# Mutating a minibinder against a PBP family phospholipid-binding protein

The target was a PBP family phospholipid-binding protein from the Terrabacteria group, possibly a single domain of it. The site consisted mostly of loops, with a small contribution from strands.

Target sequence: MSCSHPNNTKIQSSDRQQSRQEIKSMKLESTAFNGNALIPSKYTCDGEDIPPPLAWNEVPKNTQSIALIVDDPDAPGGTFVHWVVYDLPATVSQLPEQITSPDLKGVQGQNDFGKLGYGGPCPPSGTHRYFFKLYALDKKLGLRTGATKTQVLTAMKGHVLAKAELIGQYKH

Starting 84-residue binder: MDVEIDISRAPPRAGDGGRPTLTVSLRAPARRVNRLYQLLGIDPRAEVVSKPEREAEDGRIIATVTFRSTDPEGLLAAIRELLQ

Predicted complex (target, then binder):
């Protein structure tokens, strides 16, 4: 029997521990506003209340679907969800402004206004931040229309390959 | 004024944790209703129970928002300020 003990051992490794440590970054942007800038009123309750244009790149090759969640965490009572989209095809790399079904090739979930699709910034007071969060997933989620943010997060746990984030601000 | 509002309350019931139930009924432009929904959805003093709505003939939204509150008077003051 070979005597080389694997005294090497140990180690140490450094092995991966959570899928989170392996999650890659994508780039997400809008032609309507720069990161951390004000979202134009067109995309808010003070205007047309339509989704802003979004574009992204650097999607991993093994991506099977894309999810998008837009929410507002700047509240003492918790996060307010403005848009939930899942099962976008991996080949989609942009959404034009005012995108909705059937031209939206993903499935729309329920927002915290109690409706399907996008509901724009409508802060009760002050300036709030709005986080556009994009996820590349190694599977399709297969959830029905009207899934909540919580249901989407639960379904994608352990399946996230890459993330991107774009932040806009809004005040009336 | 583009907002018509009516407020009623019921005393706490067993299992409500001592919180009265409030109902805000309003007829208002959609942007005002959405602002109220966001206020109630993010205010820690409120737990929204239901918020059915319909569109009125004049294009305004008729909404009935039912919620429980740990500070009903403070929250109602915030609601009135929001909607004026």
């Amino acid at each position: 029997m070979s005597c080389s003990h694997p005294n090497n051992t140990k180690i140490q490794s450094s092995d991966r521990q959570q899928s989170r440590q392996e999650i890659k970054s994508m780039k997400l942007e809008s032609t309507a506003f720069n990161g951390n800038a004000l979202i134009p009123s067109k995309y808010t309750c003070d205007g047309e209340d339509i989704p802003p244009p979004l574009a992204w790149n650097e999607v991993p090759k093994n991506t099977q679907s894309i999810a998008l969640i837009v929410d507002d965490p700047d509240a003492p009572g918790g996060t307010f969800v403005h848009w939930v989209v899942y099962d976008l095809p991996a080949t989609v790399s942009q959404l034009p402004e005012q995108i909705t079904s059937p031209d939206l090739k993903g499935v729309q979930g329920q927002n915290d206004f109690g409706k399907l699709g996008y509901g724009g910034p409508c802060p009760p007071s002050g300036t709030h931040r709005y986080f556009f969060k994009l996820y590349a997933l190694d599977k399709k989620l297969g959830l029905r229309t009207g899934a909540t943010k919580t249901q989407v997060l639960t379904a994608m746990k352990g399946h996230v390959l890459a993330k991107a984030e774009l932040i806009g601000q809004y005040k009336h | 004024m583009d907002v018509e509002i009516d407020i009623s309350r019921a005393p706490p019931r067993a299992g409500d944790g001592g919180r009265p139930t409030l109902t805000v009924s309003l007829r208002a432009p959609a942007r005002r209703v959405n602002r109220l929904y966001q206020l109630l959805g993010i205010d820690p003093r409120a737990e929204v129970v239901s918020k059915p709505e319909r569109e009125a003939e004049d294009g305004r939204i008729i909404a009935t928002v039912t919620f429980r509150s740990t500070d009903p008077e403070g929250l109602l003051a915030a609601i009135r300020e929001l909607l004026q």

The binder's first helix and the following loop lay across the target's Cys45, Phe80, Phe113, Cys122 and Pro124. All structures here were modeled rather than measured, so every effect on binding is a prediction. Each set of mutations was made in the binder and compared with the best version so far, the working design.

## Design 1: Ala30Arg/Asn34Met/Ile42Asn

Helix residue Ala30 had no stable contact, while Asn34 touched target Phe113. Loop residue Ile42 rested on target Ala75, Phe80 and Pro124, with a backbone hydrogen bond to Gly77.

This combination scored far above the start and became the working design. Arg30 formed a salt bridge with target Asp49, Met34 spread across Cys45, Asp49, Phe113 and Cys122, and Asn42 hydrogen-bonded to Asp112 and the Thr79 backbone. Charge pairing, broader nonpolar packing and new polar bonds could all have contributed.

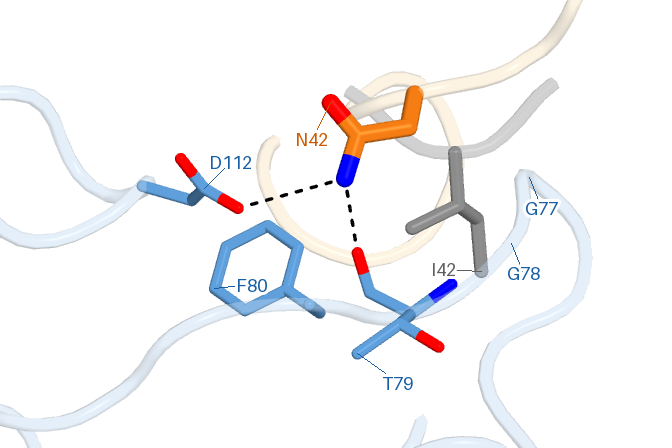
Ile42Asn near target Gly77, Thr79 and Asp112, with the old binder overlaid on the new pose (old side chain gray, new orange, target residues blue). In every panel, a dashed line is a polar contact in that particular model; the discussion ignores those that don't recur across predictions.

## Design 2: Arg31Phe/Leu39Met/Lys51Gly

On the helix, Arg31 touched target Cys45, and Leu39 contacted Pro76 and Pro124. Loop residue Lys51 hydrogen-bonded to the target's Asp112 backbone.

The mutations were expected to hurt badly. No reliable pose emerged, leaving no contacts to show which was responsible.

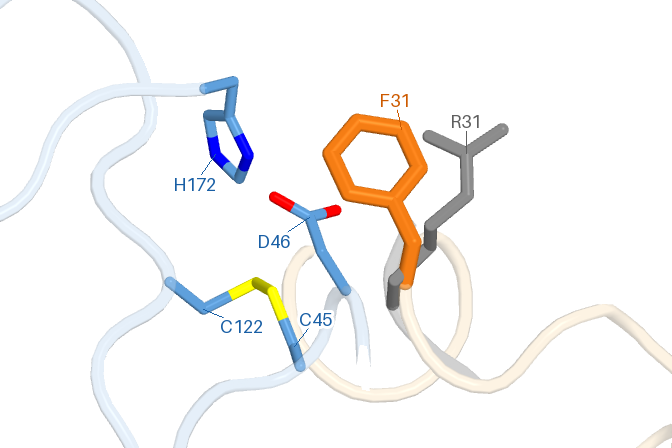
Arg31Phe beside target Cys45, Asp46, Cys122 and His172.

## Design 3: Asn42Ser/Lys51Leu/Leu82Ala

Asn42 and Lys51 both hydrogen-bonded to target Asp112, with Asn42 also bonding to Thr79. Leu82, in the second helix, leaned on target Pro124.

The result was a poorer predicted binder. Ser42 contacted target Ala75 and Gly77 but made neither of the asparagine's bonds, Leu51 only grazed the surface, and Ala82 had no lasting contact. The shorter side chains probably gave up useful reach.

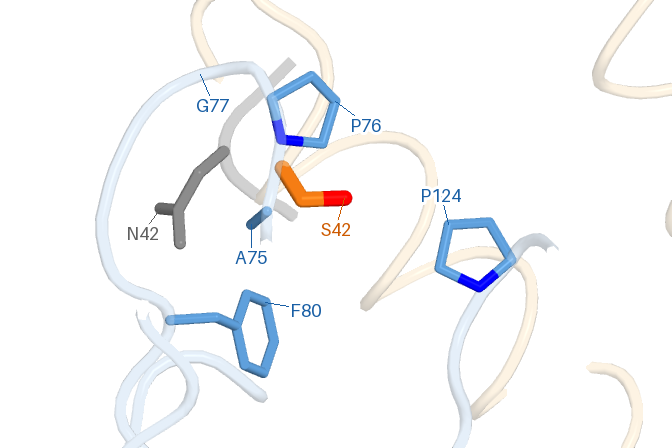
Asn42Ser near target Ala75, Gly77 and Phe80, with the old binder overlaid on the new pose.

## Design 4: Arg35Ser/Asp43Arg/Lys51Arg

Helix residue Arg35 lay against target Cys122, Pro124 and His172 and hydrogen-bonded to the backbones of Pro123 and Pro124. Loop residue Asp43 brushed target Gly77, and Lys51 bonded to the Asp112 backbone.

This design scored level with the working design and was not kept. Ser35 bonded to the target's Cys122 backbone, Arg43 found no steady partner, and Arg51 preserved the Asp112 bond while adding Phe113. Binder Tyr37 also reached target Phe80. These gains may have offset the loss of Arg35.

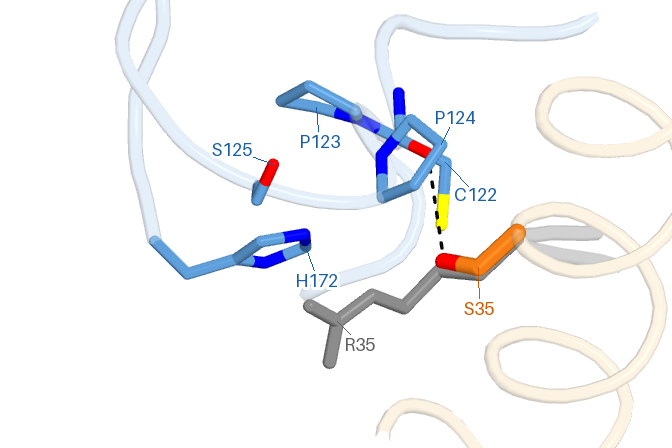
Arg35Ser beside target Cys122, Pro123, Pro124 and His172.

## Design 5: Gly41Gln

Gly41, in the loop after the first helix, made only slight contact with target Phe80.

Glutamine was computed to be strongly unfavorable here, and the complex could not be modeled with confidence. The added side chain may have competed with neighboring residues in this version of the binder, though no contacts were available to confirm that.

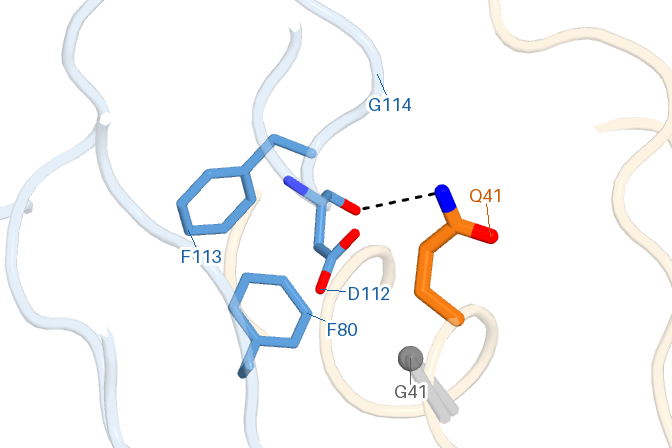
Gly41Gln near target Phe80, Asp112 and Phe113.

## Design 6: Arg35Phe/Leu39Gln/Leu82Arg

Arg35, Leu39 and Leu82 all touched target Pro124. Arg35 also bonded to that loop's backbone, and Leu39 reached Pro76.

The variant scored far below the working design. Phe35 kept the arginine's packing without its hydrogen bonds, Gln39 hardly reached target Pro76, and Arg82 stayed on Pro124. Binder Asn42 also lost its bond to target Asp112. Replacing two leucines with polar residues beside nonpolar proline rings may have been costly, so phenylalanine could not be singled out.

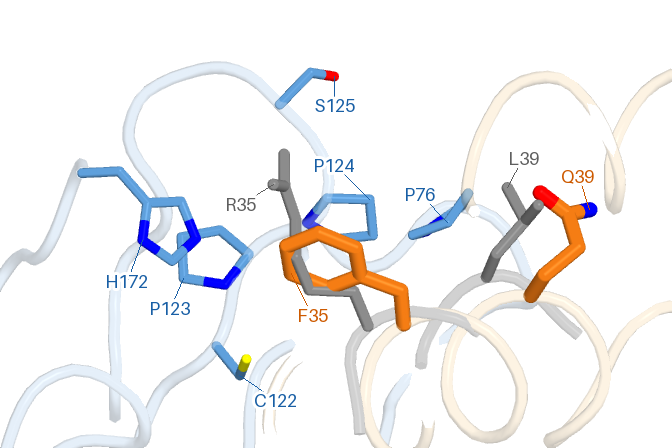
Arg35Phe/Leu39Gln near target Pro76, Cys122, Pro124 and His172.

## Design 7: Arg35Asn

Arg35 spanned target Cys122, Pro124 and His172, with hydrogen bonds to the Pro123 and Pro124 backbones.

On its own, this mutation was expected to hurt. Asn35 retained only the target's Pro124, which binder Leu39 and Leu82 no longer touched. Despite gains elsewhere, asparagine apparently served this loop poorly, offering neither a large side chain's coverage nor the backbone bond that serine had found.

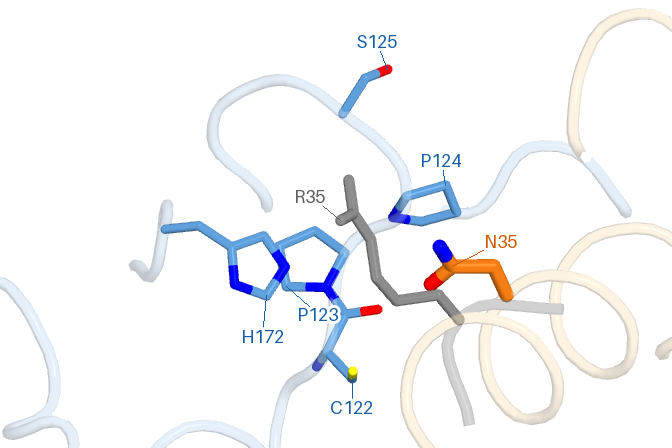
Arg35Asn beside target Cys122, Pro123, Pro124 and His172.

## Design 8: Arg13Ala

Arg13 sat in a binder loop without any persistent target contact.

Removing its side chain was computed to be about neutral, and the mutation was not retained. Ala13 made no stable contact either, as suits a position outside the interface.

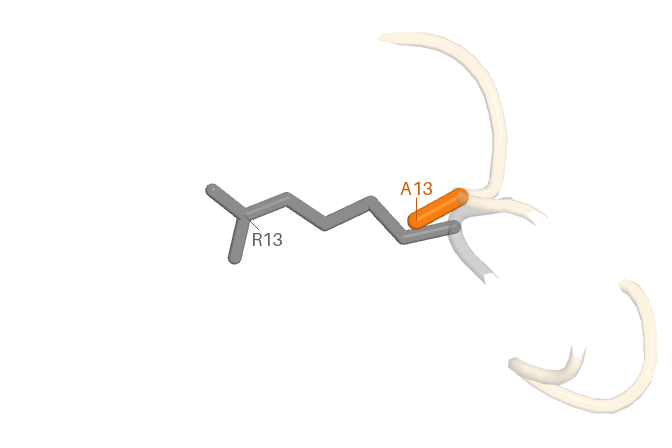
Arg13Ala, with no target residue close enough to be drawn.

## Design 9: Arg31Lys/Arg35Trp/Lys51Met

Arg31 touched only target Cys45, Arg35 packed and hydrogen-bonded along the Pro124 loop, and Lys51 bonded to the Asp112 backbone.

Together these mutations gave a better predicted binder, which became the working design. Lys31 made a salt bridge with target Asp46, hydrogen-bonded to His172, and lay against Cys45 and Cys122. Trp35 covered target Cys122 and Pro124, while Met51 traded the Asp112 bond for packing on Phe113. The new charge pair and the nonpolar contacts were plausible sources of the gain, although none was tested alone.

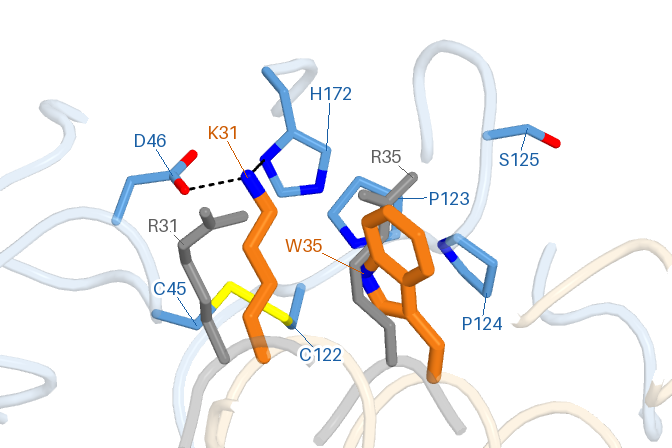
Arg31Lys/Arg35Trp among target Cys45, Asp46, Cys122, Pro124 and His172.

## Design 10: Lys31Leu/Asn42His/Glu53Gln

Lys31 paired with target Asp46, Asn42 bonded to Thr79 and Asp112, and strand residue Glu53 formed a salt bridge with Lys115.

The set was computed to be highly unfavorable and yielded no dependable pose. Neutralizing the binder's side of two salt bridges was a likely cause, though histidine might also have fitted poorly in the loop.

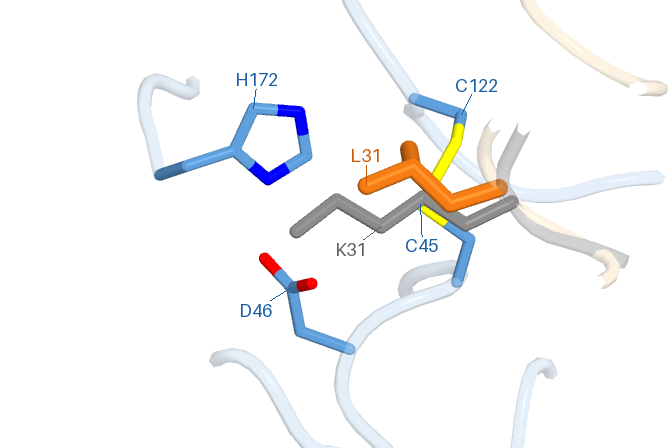
Lys31Leu overlaid on the earlier design's pose, near target Cys45, Asp46 and His172.

## Design 11: Lys31His/Trp35Gly/Gly41Pro

Lys31 engaged target Cys45, Asp46, Cys122 and His172. Trp35 covered Cys122 and Pro124, and Gly41 skimmed Phe80.

This was a much poorer predicted binder, and its pose shifted. His31 touched target Pro124 and His172 without the salt bridge, Gly35 made only glancing contacts, and Pro41 had no stable partner. Binder Met34 and Tyr37 lost target Cys45 and Phe113, respectively. Removing the charge and the large ring probably unseated the helix, while proline may have constrained the loop.

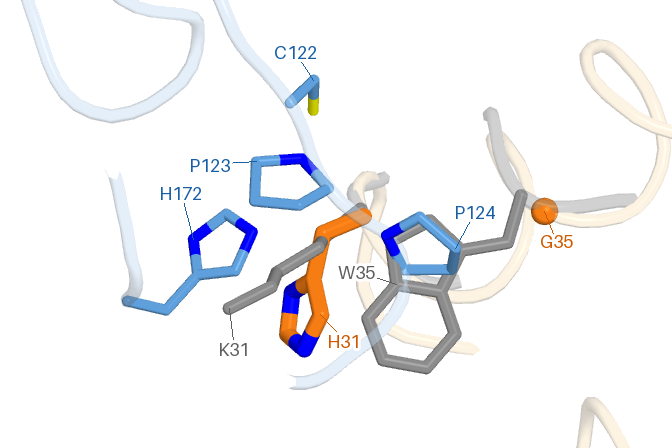
Lys31His/Trp35Gly near target Cys122, Pro124 and His172, with the old binder overlaid on the new pose.

## Design 12: Tyr37Leu/Gln38Ala/Leu39Asp

These residues sat together on the first helix. Tyr37 contacted target Phe80 and Phe113, Gln38 packed against Phe80 and Pro124 and bonded to the Gly77 and Cys122 backbones, and Leu39 touched Pro76.

The design scored far below the working design, with no credible placement on the target. It lost an aromatic ring and a hydrogen-bonding side chain and put a charge beside a proline, any of which could have mattered.

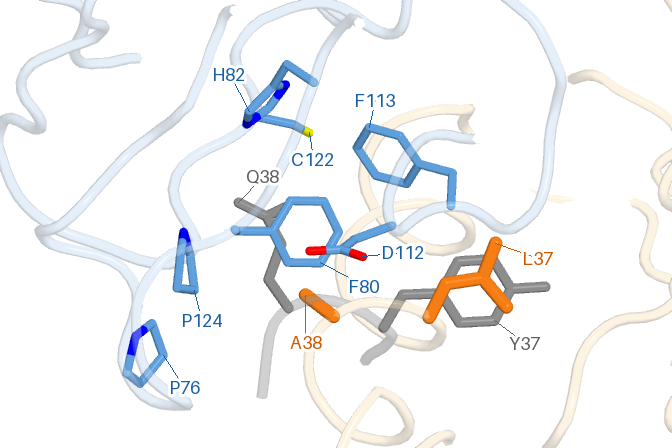
Tyr37Leu/Gln38Ala near target Phe80, Phe113, Cys122 and Pro124.

## Design 13: Gly41Glu

Gly41 still had just a faint contact with target Phe80.

Glutamate was expected to hurt severely, and the modeling did not settle on a pose. Its negative charge would have been close to target Asp112, making repulsion a reasonable explanation.

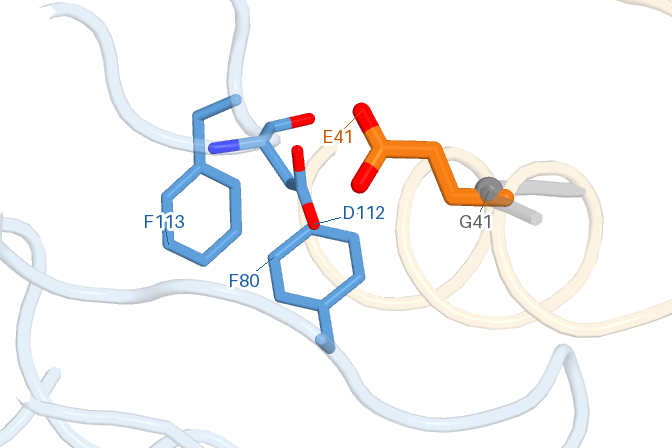
Gly41Glu overlaid on the earlier design's pose, near target Phe80, Asp112 and Phe113.

## Design 14: Lys31Arg/Trp35Ile/Gln38Asn

Lys31 held the salt bridge to target Asp46, Trp35 rested on Cys122 and Pro124, and Gln38 reached from Phe80 to the Cys122 backbone.

Although chemically modest, the mutations were computed to be very unfavorable, leaving the pose uncertain. Arginine had been accommodated at position 31 earlier, albeit without the salt bridge, so the reduced reach of Ile35 and Asn38 may also have contributed.

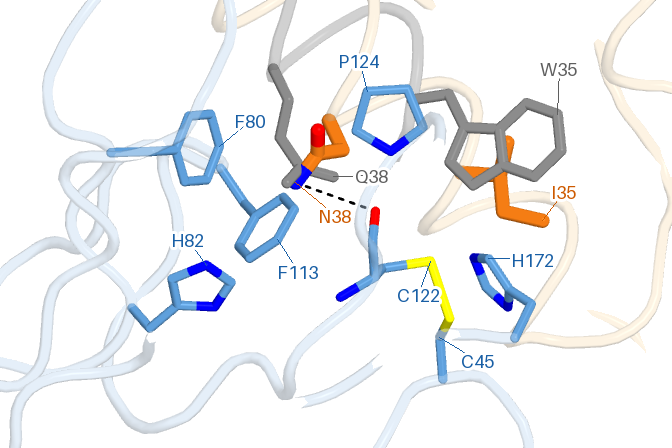
Trp35Ile/Gln38Asn near target Phe80, Cys122 and Pro124.

## Design 15: Gly41Gln

Gly41 lightly touched target Phe80, as in design 5, but the binder now carried Lys31, Trp35 and Met51.

This time the mutation was expected to help, and it entered the working design. Gln41 packed against target Phe80 and Asp112 and hydrogen-bonded to the Asp112 backbone, although binder Lys31 lost its bond to target His172. In design 5's parent, binder Lys51 had bonded to that same backbone, so Lys51Met may have freed it for glutamine. Unlike glutamate, the neutral amide could donate a hydrogen bond without repelling the aspartate.

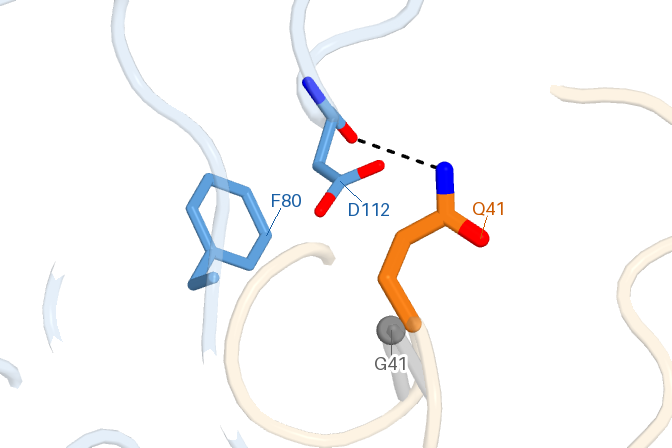
Gly41Gln beside target Phe80 and Asp112.

## Design 16: Arg30Met/Lys31Arg/Glu53Gln

Arg30, Lys31 and Glu53 formed salt bridges with target Asp49, Asp46 and Lys115, respectively. Arg30 also bonded to the Cys45 backbone.

A far poorer predicted binder resulted, without a trustworthy pose. Met30 and Gln53 lacked the charges for their pairings, and Arg31 may not have reproduced the lysine's geometry.

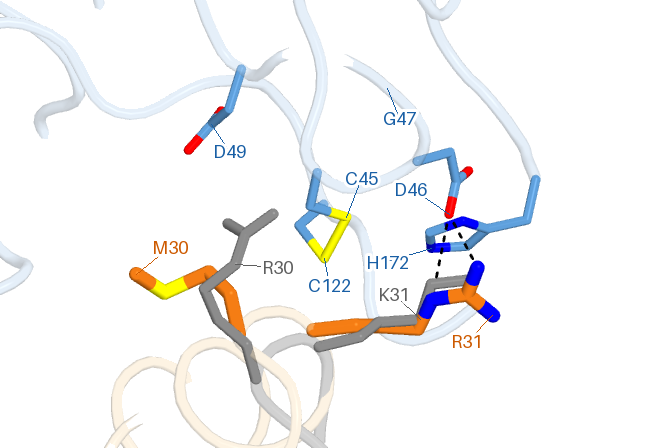
Arg30Met/Lys31Arg near target Cys45, Asp46 and Asp49.

## Design 17: Arg30Gln/Asp43Glu/Glu53Ala

Arg30 and Glu53 paired with target Asp49 and Lys115, while Asp43 lay against Gly77 and shared a backbone hydrogen bond with it.

The variant scored well below the working design by a large margin, and its pose was unresolved. The same two charges were removed as in design 16, this time with Lys31 intact. That suggested at least one was important, although Asp43Glu could have contributed.

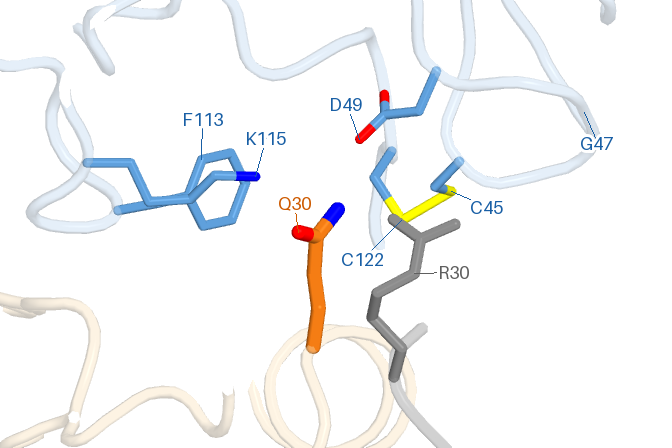
Arg30Gln near target Cys45, Gly47 and Asp49.

## What this target wants from a binder

Design 15 was the best overall, carrying Ala30Arg/Arg31Lys/Asn34Met/Arg35Trp/Gly41Gln/Ile42Asn/Lys51Met. It was a far better predicted binder than the start, with a confidently modeled interface.

Final binder sequence: MDVEIDISRAPPRAGDGGRPTLTVSLRAPRKRVMWLYQLLQNDPRAEVVSMPEREAEDGRIIATVTFRSTDPEGLLAAIRELLQ

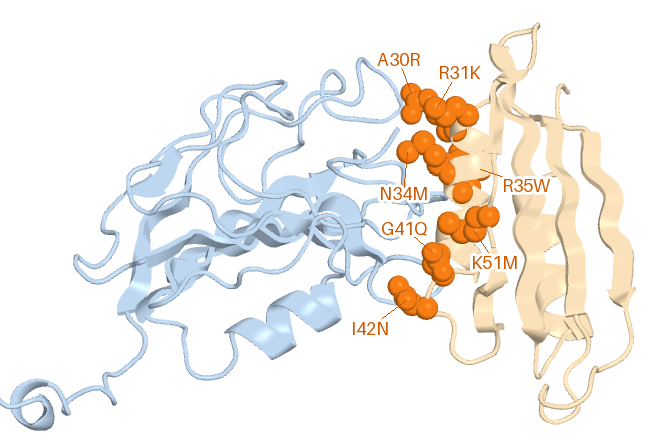
The final complex, with the target pale blue, the binder pale orange and side chains that differ from the start as orange spheres.

The predictions favored a largely nonpolar center flanked by complementary charges. Binder Met34, Trp35, Tyr37, Leu39 and Met51 together covered target Cys45, Pro76, Phe80, Phe113, Cys122 and Pro124. Around them, binder Arg30 and Lys31 met target Asp49 and Asp46, and binder Glu53 met target Lys115.

Neutral amides supplied key hydrogen bonds: binder Gln38 to the target's Cys122 backbone, Gln41 to the Asp112 backbone, and Asn42 to Thr79 and Asp112. Gln41 was favorable only once Lys31, Trp35 and Met51 were present, so it should be considered together with its surroundings.

The models argued against glutamate at binder position 41 and asparagine at 35, each tested alone. They also disfavored neutralizing the salt bridges, shortening Gln38, or making Leu39 polar, but those lessons came from combined mutations and were less certain for any single position.